# Designing an antibody Fv against a DUF309 protein

The target is a DUF309 domain-containing protein from Bellilinea caldifistulae: MEQSRYGKLHPQAGIGIELFNKGEYFEAHEALELAWREEPGPVREFYRGILQIGVAYHHILNGNYRGAVKMFNRAKKWLAAYPAFYRGVNLAQLKDDALQAEKRLIELGMENIHQFERDLLKPILLEGTPE

The starting design is an antibody Fv: VH: QVQLVESGGGLVQPGGSLRLSCAASGLPISFYQMNWVRQAPGKGLEWVSVINVGGQTFYADSVKGRFTISRHNSKNTLYLEMNSLRPEDTAVYYCARLSGGIYKGLAVWGQGTTVTVSS VL: DIQLTQSPSSLSASVGDRVTITCQASQDVSKYLNWYQQKPGKAPKLLIYDANKLETGVPSRFSASGSGTDFTFTISSLQPEDIATYYCQHDYNRPYNPYTFGGGTKVEIK

Modelled complex:
Amino acid sequence: MEQSRYGKLHPQAGIGIELFNKGEYFEAHEALELAWREEPGPVREFYRGILQIGVAYHHILNGNYRGAVKMFNRAKKWLAAYPAFYRGVNLAQLKDDALQAEKRLIELGMENIHQFERDLLKPILLEGTPE
Amino acid sequence: QVQLVESGGGLVQPGGSLRLSCAASGLPISFYQMNWVRQAPGKGLEWVSVINVGGQTFYADSVKGRFTISRHNSKNTLYLEMNSLRPEDTAVYYCARLSGGIYKGLAVWGQGTTVTVSS
Amino acid sequence: DIQLTQSPSSLSASVGDRVTITCQASQDVSKYLNWYQQKPGKAPKLLIYDANKLETGVPSRFSASGSGTDFTFTISSLQPEDIATYYCQHDYNRPYNPYTFGGGTKVEIK
Repeated sequence: MEQSRYGKLHPQAGIGIELFNKGEYFEAHEALELAWREEPGPVREFYRGILQIGVAYHHILNGNYRGAVKMFNRAKKWLAAYPAFYRGVNLAQLKDDALQAEKRLIELGMENIHQFERDLLKPILLEGTPE
Repeated sequence: QVQLVESGGGLVQPGGSLRLSCAASGLPISFYQMNWVRQAPGKGLEWVSVINVGGQTFYADSVKGRFTISRHNSKNTLYLEMNSLRPEDTAVYYCARLSGGIYKGLAVWGQGTTVTVSS
Repeated sequence: DIQLTQSPSSLSASVGDRVTITCQASQDVSKYLNWYQQKPGKAPKLLIYDANKLETGVPSRFSASGSGTDFTFTISSLQPEDIATYYCQHDYNRPYNPYTFGGGTKVEIK
């Protein structure tokens, strides 16, 4: 329980989350994909779920409606297996933020994707390791 | 390193046509919204056109119906087809790309290609 | 269409002076306003995005503020290499005219 909540992330996943939080979503996905490729353990698909949210956000900001919807759906599948707080990440908040972004995207539709409000693309919240 | 290089500018008579190219390297342009921005001699910057990843295109009123933005993904190249050219289309034409996202500004610019429309 | 009006259109100042440029939008653009520097013969360079956020590598003497319709760009201590034309630009309104630039402000050294 505590080890899964406060366990370490691959170094590239940490870099990926920093890039994600700067709005550099394509670069974040590259770092998280490296972490995913190098991870043999249970955290592997956690990285895939996060990178797919990042790719969805990238697609929104670049006008790819179908790509964004597809990535939101894929990310839900991978992240469903993980607890609300995992490896120092507030996953519950990330999933809720992604759901709200997806709802707004669908409301706008493909024709109006360029009107998406950037502030709905929230940073990933890290809770840190207790000292 | 992301780099954008424009080409295809030149001297053309009014009513003529040109096709500008913007060759990209370092990242696929198929993942980014791509823009053309121009600057007439001694004047400010004017946004011209955008193509998003989903294929939607938008144009400034001054060029609508005369200019067509497009891209070729396997060549990683953005295009601007300019028809029915006018003297007021004389400008340096830049291609430009967002850095990471739509509301982070135009962070990657080419060096521009010059179009002169003169009789 | 959203119009951006920059003031002044040009200015001259001494090295070390504080320089202030304003940009006024005809409609509310929230915080979605960017600032660019263009040196003679060069492509524009993004300095500030999202009204007040510095792009990576931009010196801290550059700053900006504002939201809605009124925006300010400041150089706290003008340097010789800051000779350029500065542009504001919004990326708010869709689908009509998604990117509009201000008219520019030319900054020169006395």

The site combines helical residues, including Phe26, Glu27, His58, Leu61 and Asn62, with loop residues such as Gly23 and Gly63 and the stretch from Met110 to Leu121. Binder residues carry H: for the heavy chain or L: for the light chain, and unprefixed residues belong to the target. Numbering is sequential along each chain.

Structures and outcomes are computed, not measured: each change in binding comes from how a structure prediction model rates the variant's interface.

## CDR-H3 beside Leu61

Trial 1. What happens on changing H:isoleucine 102 to leucine?

Result: Predicted binding is about the same, and the starting design remains the running best. H:Ile102 only grazes Leu61, whereas leucine lies against Gly23, Leu61, Arg118 and Leu121 and uses its backbone to hydrogen-bond with Gly23 and Arg118. Meanwhile H:Tyr103 stops packing against Arg118, which may offset these gains.

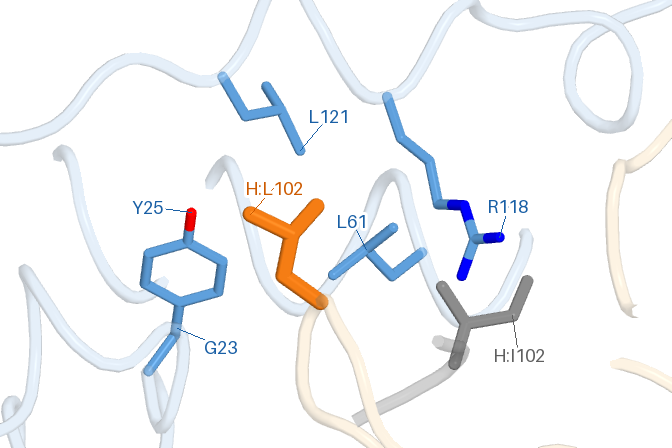
H:Ile102 to leucine near Gly23, Leu61, Arg118 and Leu121, with the old side chain gray, the new one orange and target residues blue. Here and below, any dashes link polar atoms that lie close in one sampled model; a bond that most other predictions lack is treated as absent in the text.

## CDR-H1 at Phe26, His58 and Asn62

Trial 2. How does the design respond to changing H:phenylalanine 31 to glycine?

Result: The variant is predicted to bind far more weakly. H:Phe31 rests against Phe26, and its backbone hydrogen-bonds to His58. With glycine, no reliable binding position emerges. Losing the ring and loosening the backbone could both contribute.

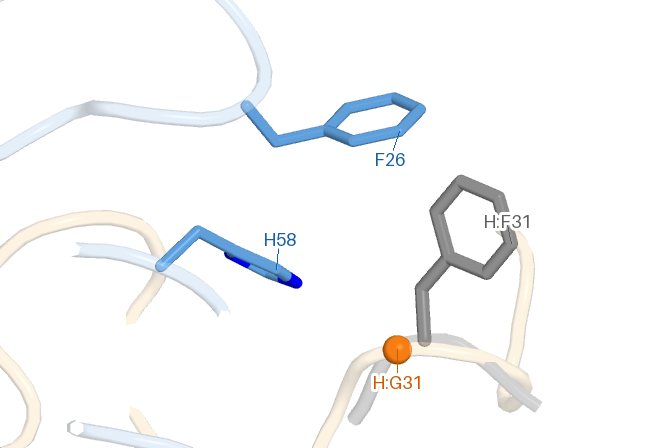
H:Phe31 to glycine, overlaid on the earlier pose beside Phe26 and His58.

Trial 3. Next door, what comes of changing H:tyrosine 32 to leucine?

Result: This substitution is expected to hurt badly. H:Tyr32 packs against His58, while the leucine variant cannot be placed with confidence. Leucine is hydrophobic, but probably a poor replacement for a flat ring against histidine.

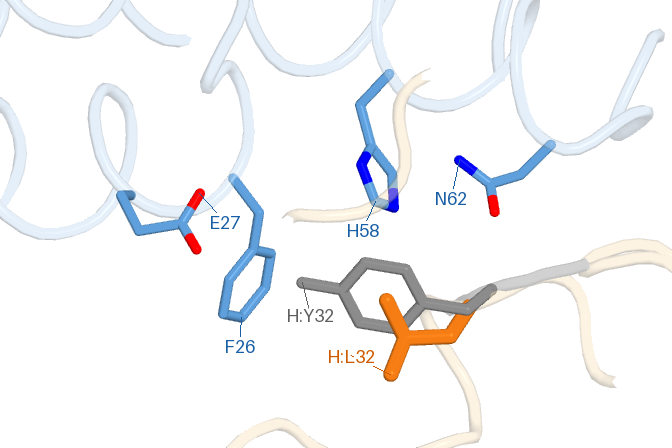
H:Tyr32 to leucine near Phe26, Glu27, His58 and Asn62.

Trial 4. And what about H:tyrosine 32 to glutamine?

Result: Predicted binding is again much weaker, and the pose is uncertain. Glutamine offers hydrogen bonding but lacks the ring that meets His58. Since neither an aliphatic nor a polar replacement serves, tyrosine's aromatic shape is likely what matters.

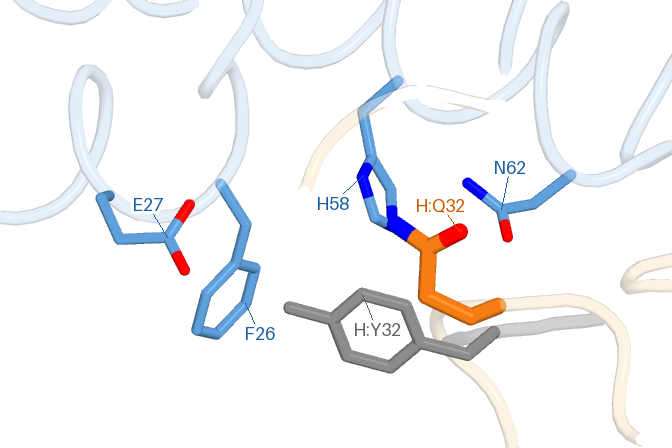
H:Tyr32 to glutamine, overlaid on the earlier pose near Phe26, Glu27, His58 and Asn62.

Trial 5. What follows from changing H:glutamine 33 to tyrosine?

Result: The variant is far inferior by the score. The backbone of H:Gln33 hydrogen-bonds to Asn62, and with tyrosine the complex has no dependable arrangement. Tyrosine could in principle make the same bond, so its bulky, rigid ring may simply not fit.

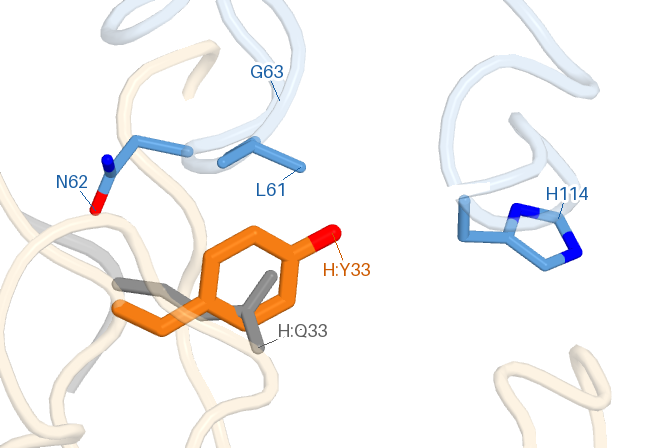
H:Gln33 to tyrosine near Leu61, Asn62, Gly63 and His114.

## The loops around Glu111, His114 and Phe26

Trial 6. In CDR-L3, what is the effect of changing L:proline 95 to methionine?

Result: Predicted binding is essentially unchanged, so proline stays. L:Pro95 brushes His114 and Gln115, and methionine makes no consistent contact. This position seems to contribute little directly.

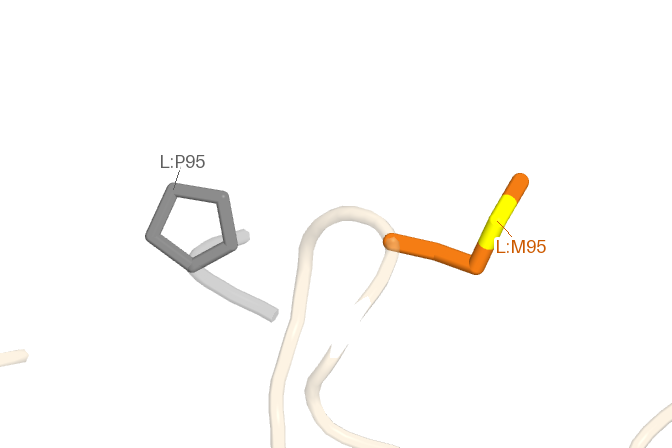
L:Pro95 to methionine, with no target residue close enough to draw.

Trial 7. In CDR-H2, how does H:glutamine 56 to tyrosine fare?

Result: A large loss of binding is predicted. The H:Gln56 side chain hydrogen-bonds to the backbone of Glu111, whereas the tyrosine variant finds no trustworthy pose. A flexible amide can probably meet that backbone at an angle that a hydroxyl on a stiff ring cannot.

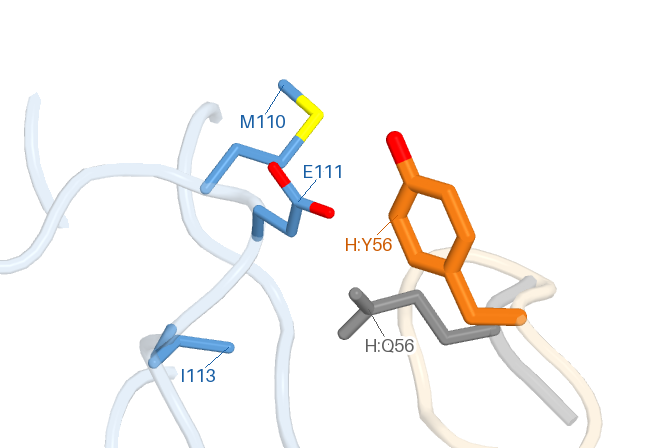
H:Gln56 to tyrosine, overlaid on the earlier pose near Met110, Glu111 and Ile113.

Trial 8. What if H:leucine 27 to valine in CDR-H1 is paired with H:phenylalanine 58 to arginine in CDR-H2?

Result: Together they are expected to hurt greatly. H:Leu27 packs against Phe26 and H:Phe58 against His114, but the variant's placement is unresolved. Valine shortens one packing side chain, and arginine trades the other's ring for a charge. Either or both could be responsible.

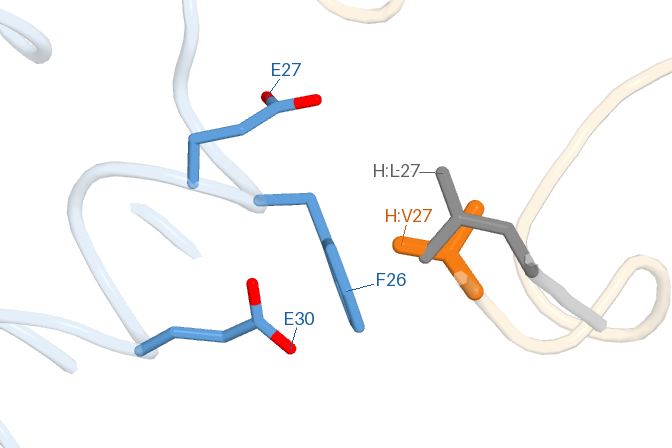
H:Leu27 to valine near Phe26, Glu27 and Glu30.

## CDR-H3 and neighboring CDR-H1

Trial 9. What does changing H:leucine 106 to phenylalanine do?

Result: The variant is predicted to bind more tightly and becomes the running best. Neither residue touches the target consistently, so contacts do not explain the gain. The ring might support CDR-H3 from within the antibody.

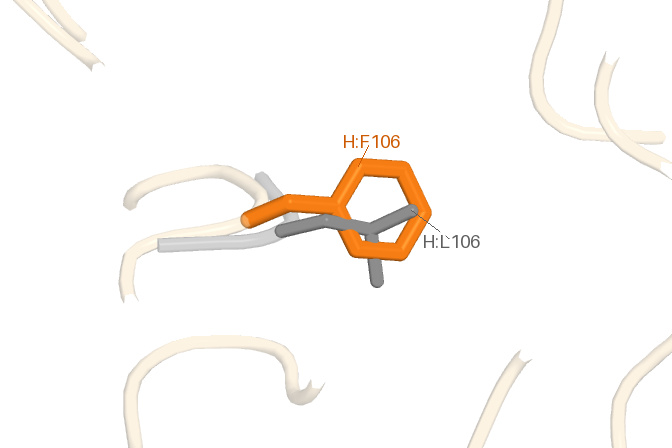
H:Leu106 to phenylalanine, with no target residue close enough to draw.

Trial 10. With H:Phe106 in place, what comes of changing H:glycine 101 to proline?

Result: Predicted binding is far weaker, and glycine stays. H:Gly101 lightly touches Leu61, while proline just reaches Gly23 and Glu24. Such faint contacts hardly account for the drop. More plausibly, proline restricts a backbone that needs glycine's freedom.

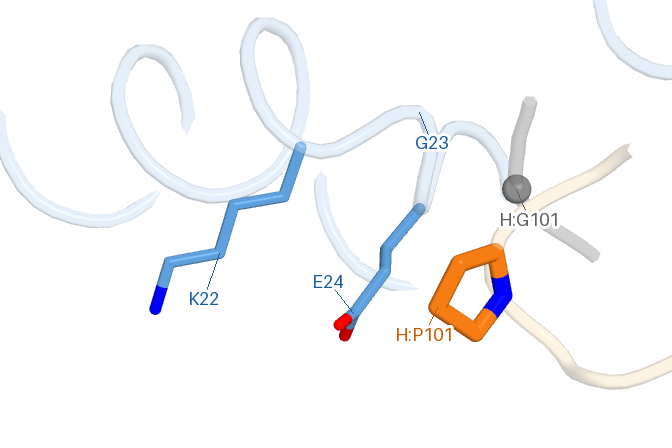
H:Gly101 to proline near Lys22, Gly23 and Glu24.

Trial 11. How do H:glutamine 33 to methionine and H:glycine 100 to serine fare together?

Result: The pair is superior by the score, and both enter the running best. H:Met33 keeps the backbone hydrogen bond to Asn62 and adds packing against it, suggesting that a slender, flexible chain fits where tyrosine does not. H:Gly100 only skims Gly23, His58 and Leu61, whereas serine's hydroxyl hydrogen-bonds to Glu27.

Other contacts shift too. H:Lys104 gives up its salt bridge with Glu24 and packs against Leu61. Arg118 loses H:Tyr103 packing and its salt bridge with L:Asp50, but gains a hydrogen bond to the backbone of L:Asp91. Neither substitution can be credited alone.

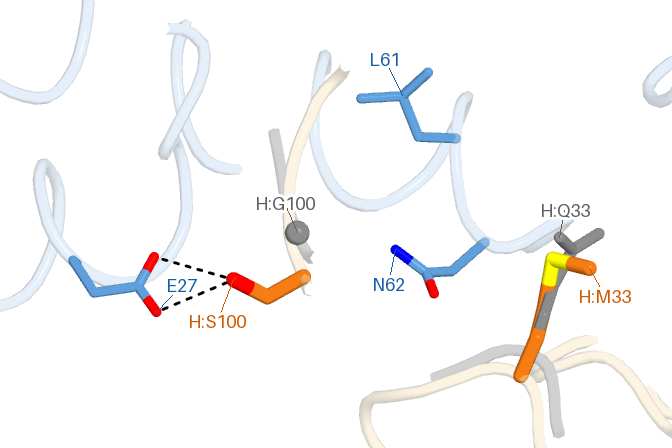
H:Gly100 to serine and H:Gln33 to methionine near Glu27, Leu61 and Asn62.

Trial 12. What happens on changing H:lysine 104 to arginine?

Result: Predicted binding is stronger, and arginine joins the running best. Lysine packs against Leu61. Arginine keeps that contact, hydrogen-bonds to the Leu61 backbone and lies against Arg118. Its broad, flat guanidinium group apparently gains enough to outweigh the nearby like charge.

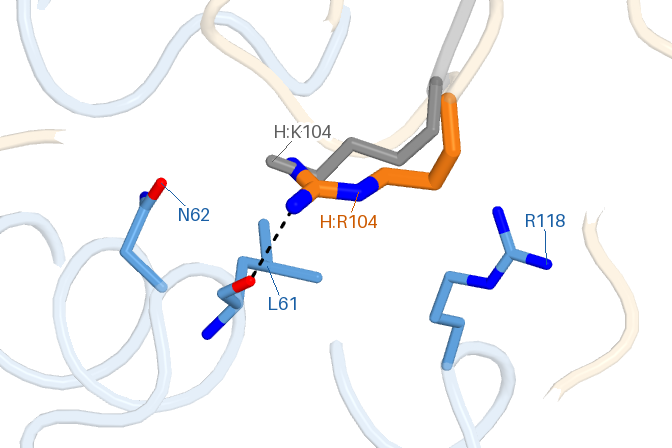
H:Lys104 to arginine near Leu61, Asn62 and Arg118.

## CDR-H2 and CDR-L3 against the target's backbone

Trial 13. What is the effect of changing H:glycine 54 to tyrosine?

Result: The variant is predicted to bind much more weakly. H:Gly54 forms a backbone-to-backbone hydrogen bond with Gly63, and with tyrosine no convincing pose appears. So close an approach probably leaves no room for a ring, or needs a turn that glycine makes easily.

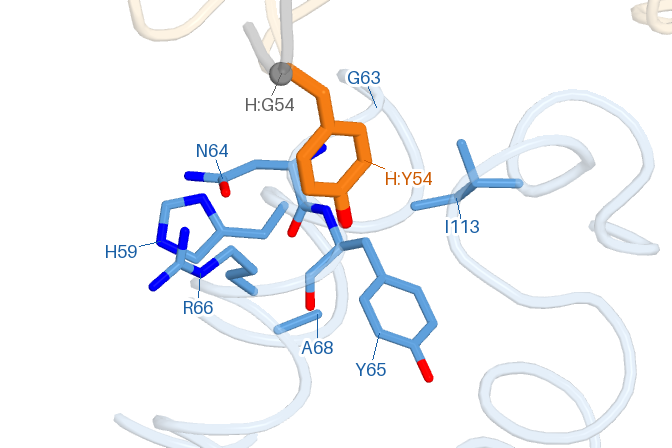
H:Gly54 to tyrosine, overlaid on the earlier pose near Gly63, Asn64, Tyr65 and Arg66.

Trial 14. How does L:asparagine 93 to tyrosine fare?

Result: It is inferior by the score, so asparagine stays. L:Asn93 hydrogen-bonds to the backbone of His114, while tyrosine holds no lasting contact. The short amide seems better sized for this bond.

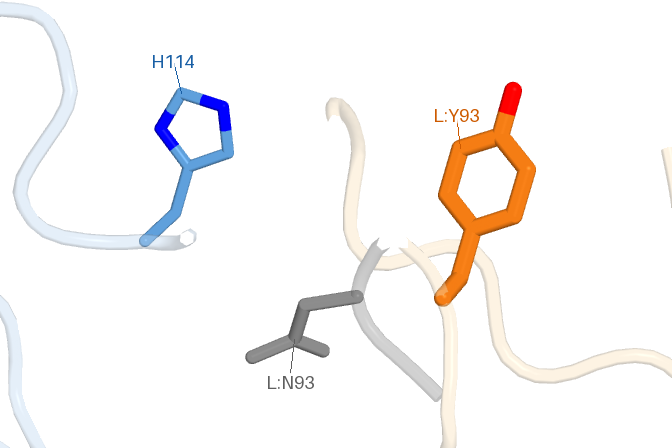
L:Asn93 to tyrosine near His114.

## The whole interface

The overall best comes from trial 12 and carries H:Met33, H:Ser100, H:Arg104 and H:Phe106. It has a confidently modelled interface and is predicted to bind far more tightly than the start.

Its sequence is: VH: QVQLVESGGGLVQPGGSLRLSCAASGLPISFYMMNWVRQAPGKGLEWVSVINVGGQTFYADSVKGRFTISRHNSKNTLYLEMNSLRPEDTAVYYCARLSSGIYRGFAVWGQGTTVTVSS VL: DIQLTQSPSSLSASVGDRVTITCQASQDVSKYLNWYQQKPGKAPKLLIYDANKLETGVPSRFSASGSGTDFTFTISSLQPEDIATYYCQHDYNRPYNPYTFGGGTKVEIK

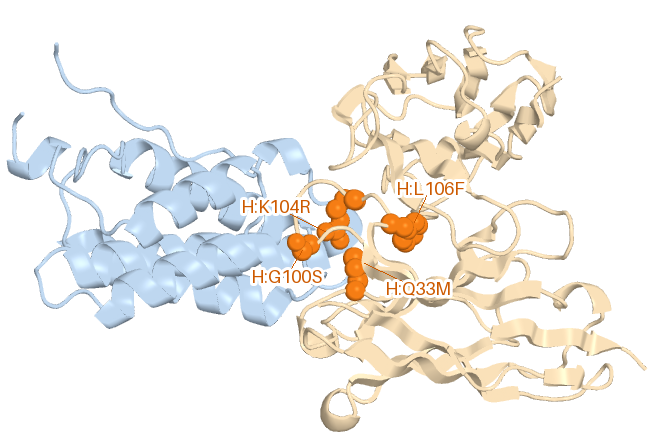
The final complex, with the target pale blue, the binder pale orange and side chains that differ from the start as orange spheres.

## What this target wants

The predictions favor aromatic rings at H:Phe31 and H:Tyr32, against Phe26 and His58. H:Phe58 and L:Tyr96 likewise cover His114, though neither is tested alone. They also favor hydrogen bonds to the target's backbone: H:Val53 and H:Gly54 pair with Asn62 and Gly63, while the amides of H:Gln56 and L:Asn93 reach Glu111 and His114.

In CDR-H3, they favor flexible H:Gly101, H:Arg104 against Leu61, and H:Phe106 away from the target. A small hydroxyl at H:Ser100, facing Glu27, is favored together with H:Met33 against Asn62. H:Ile102 ends up packing against Gly23, Arg118 and Leu121, while L:Tyr32 and L:Asp91 meet Arg118 with a ring and an opposite charge.

The predictions argue against removing the CDR-H1 rings, putting proline at H:101, or pairing H:Val27 with H:Arg58. They also disfavor tyrosine at H:33, H:54, H:56 and L:93, where a slimmer residue already makes a hydrogen bond.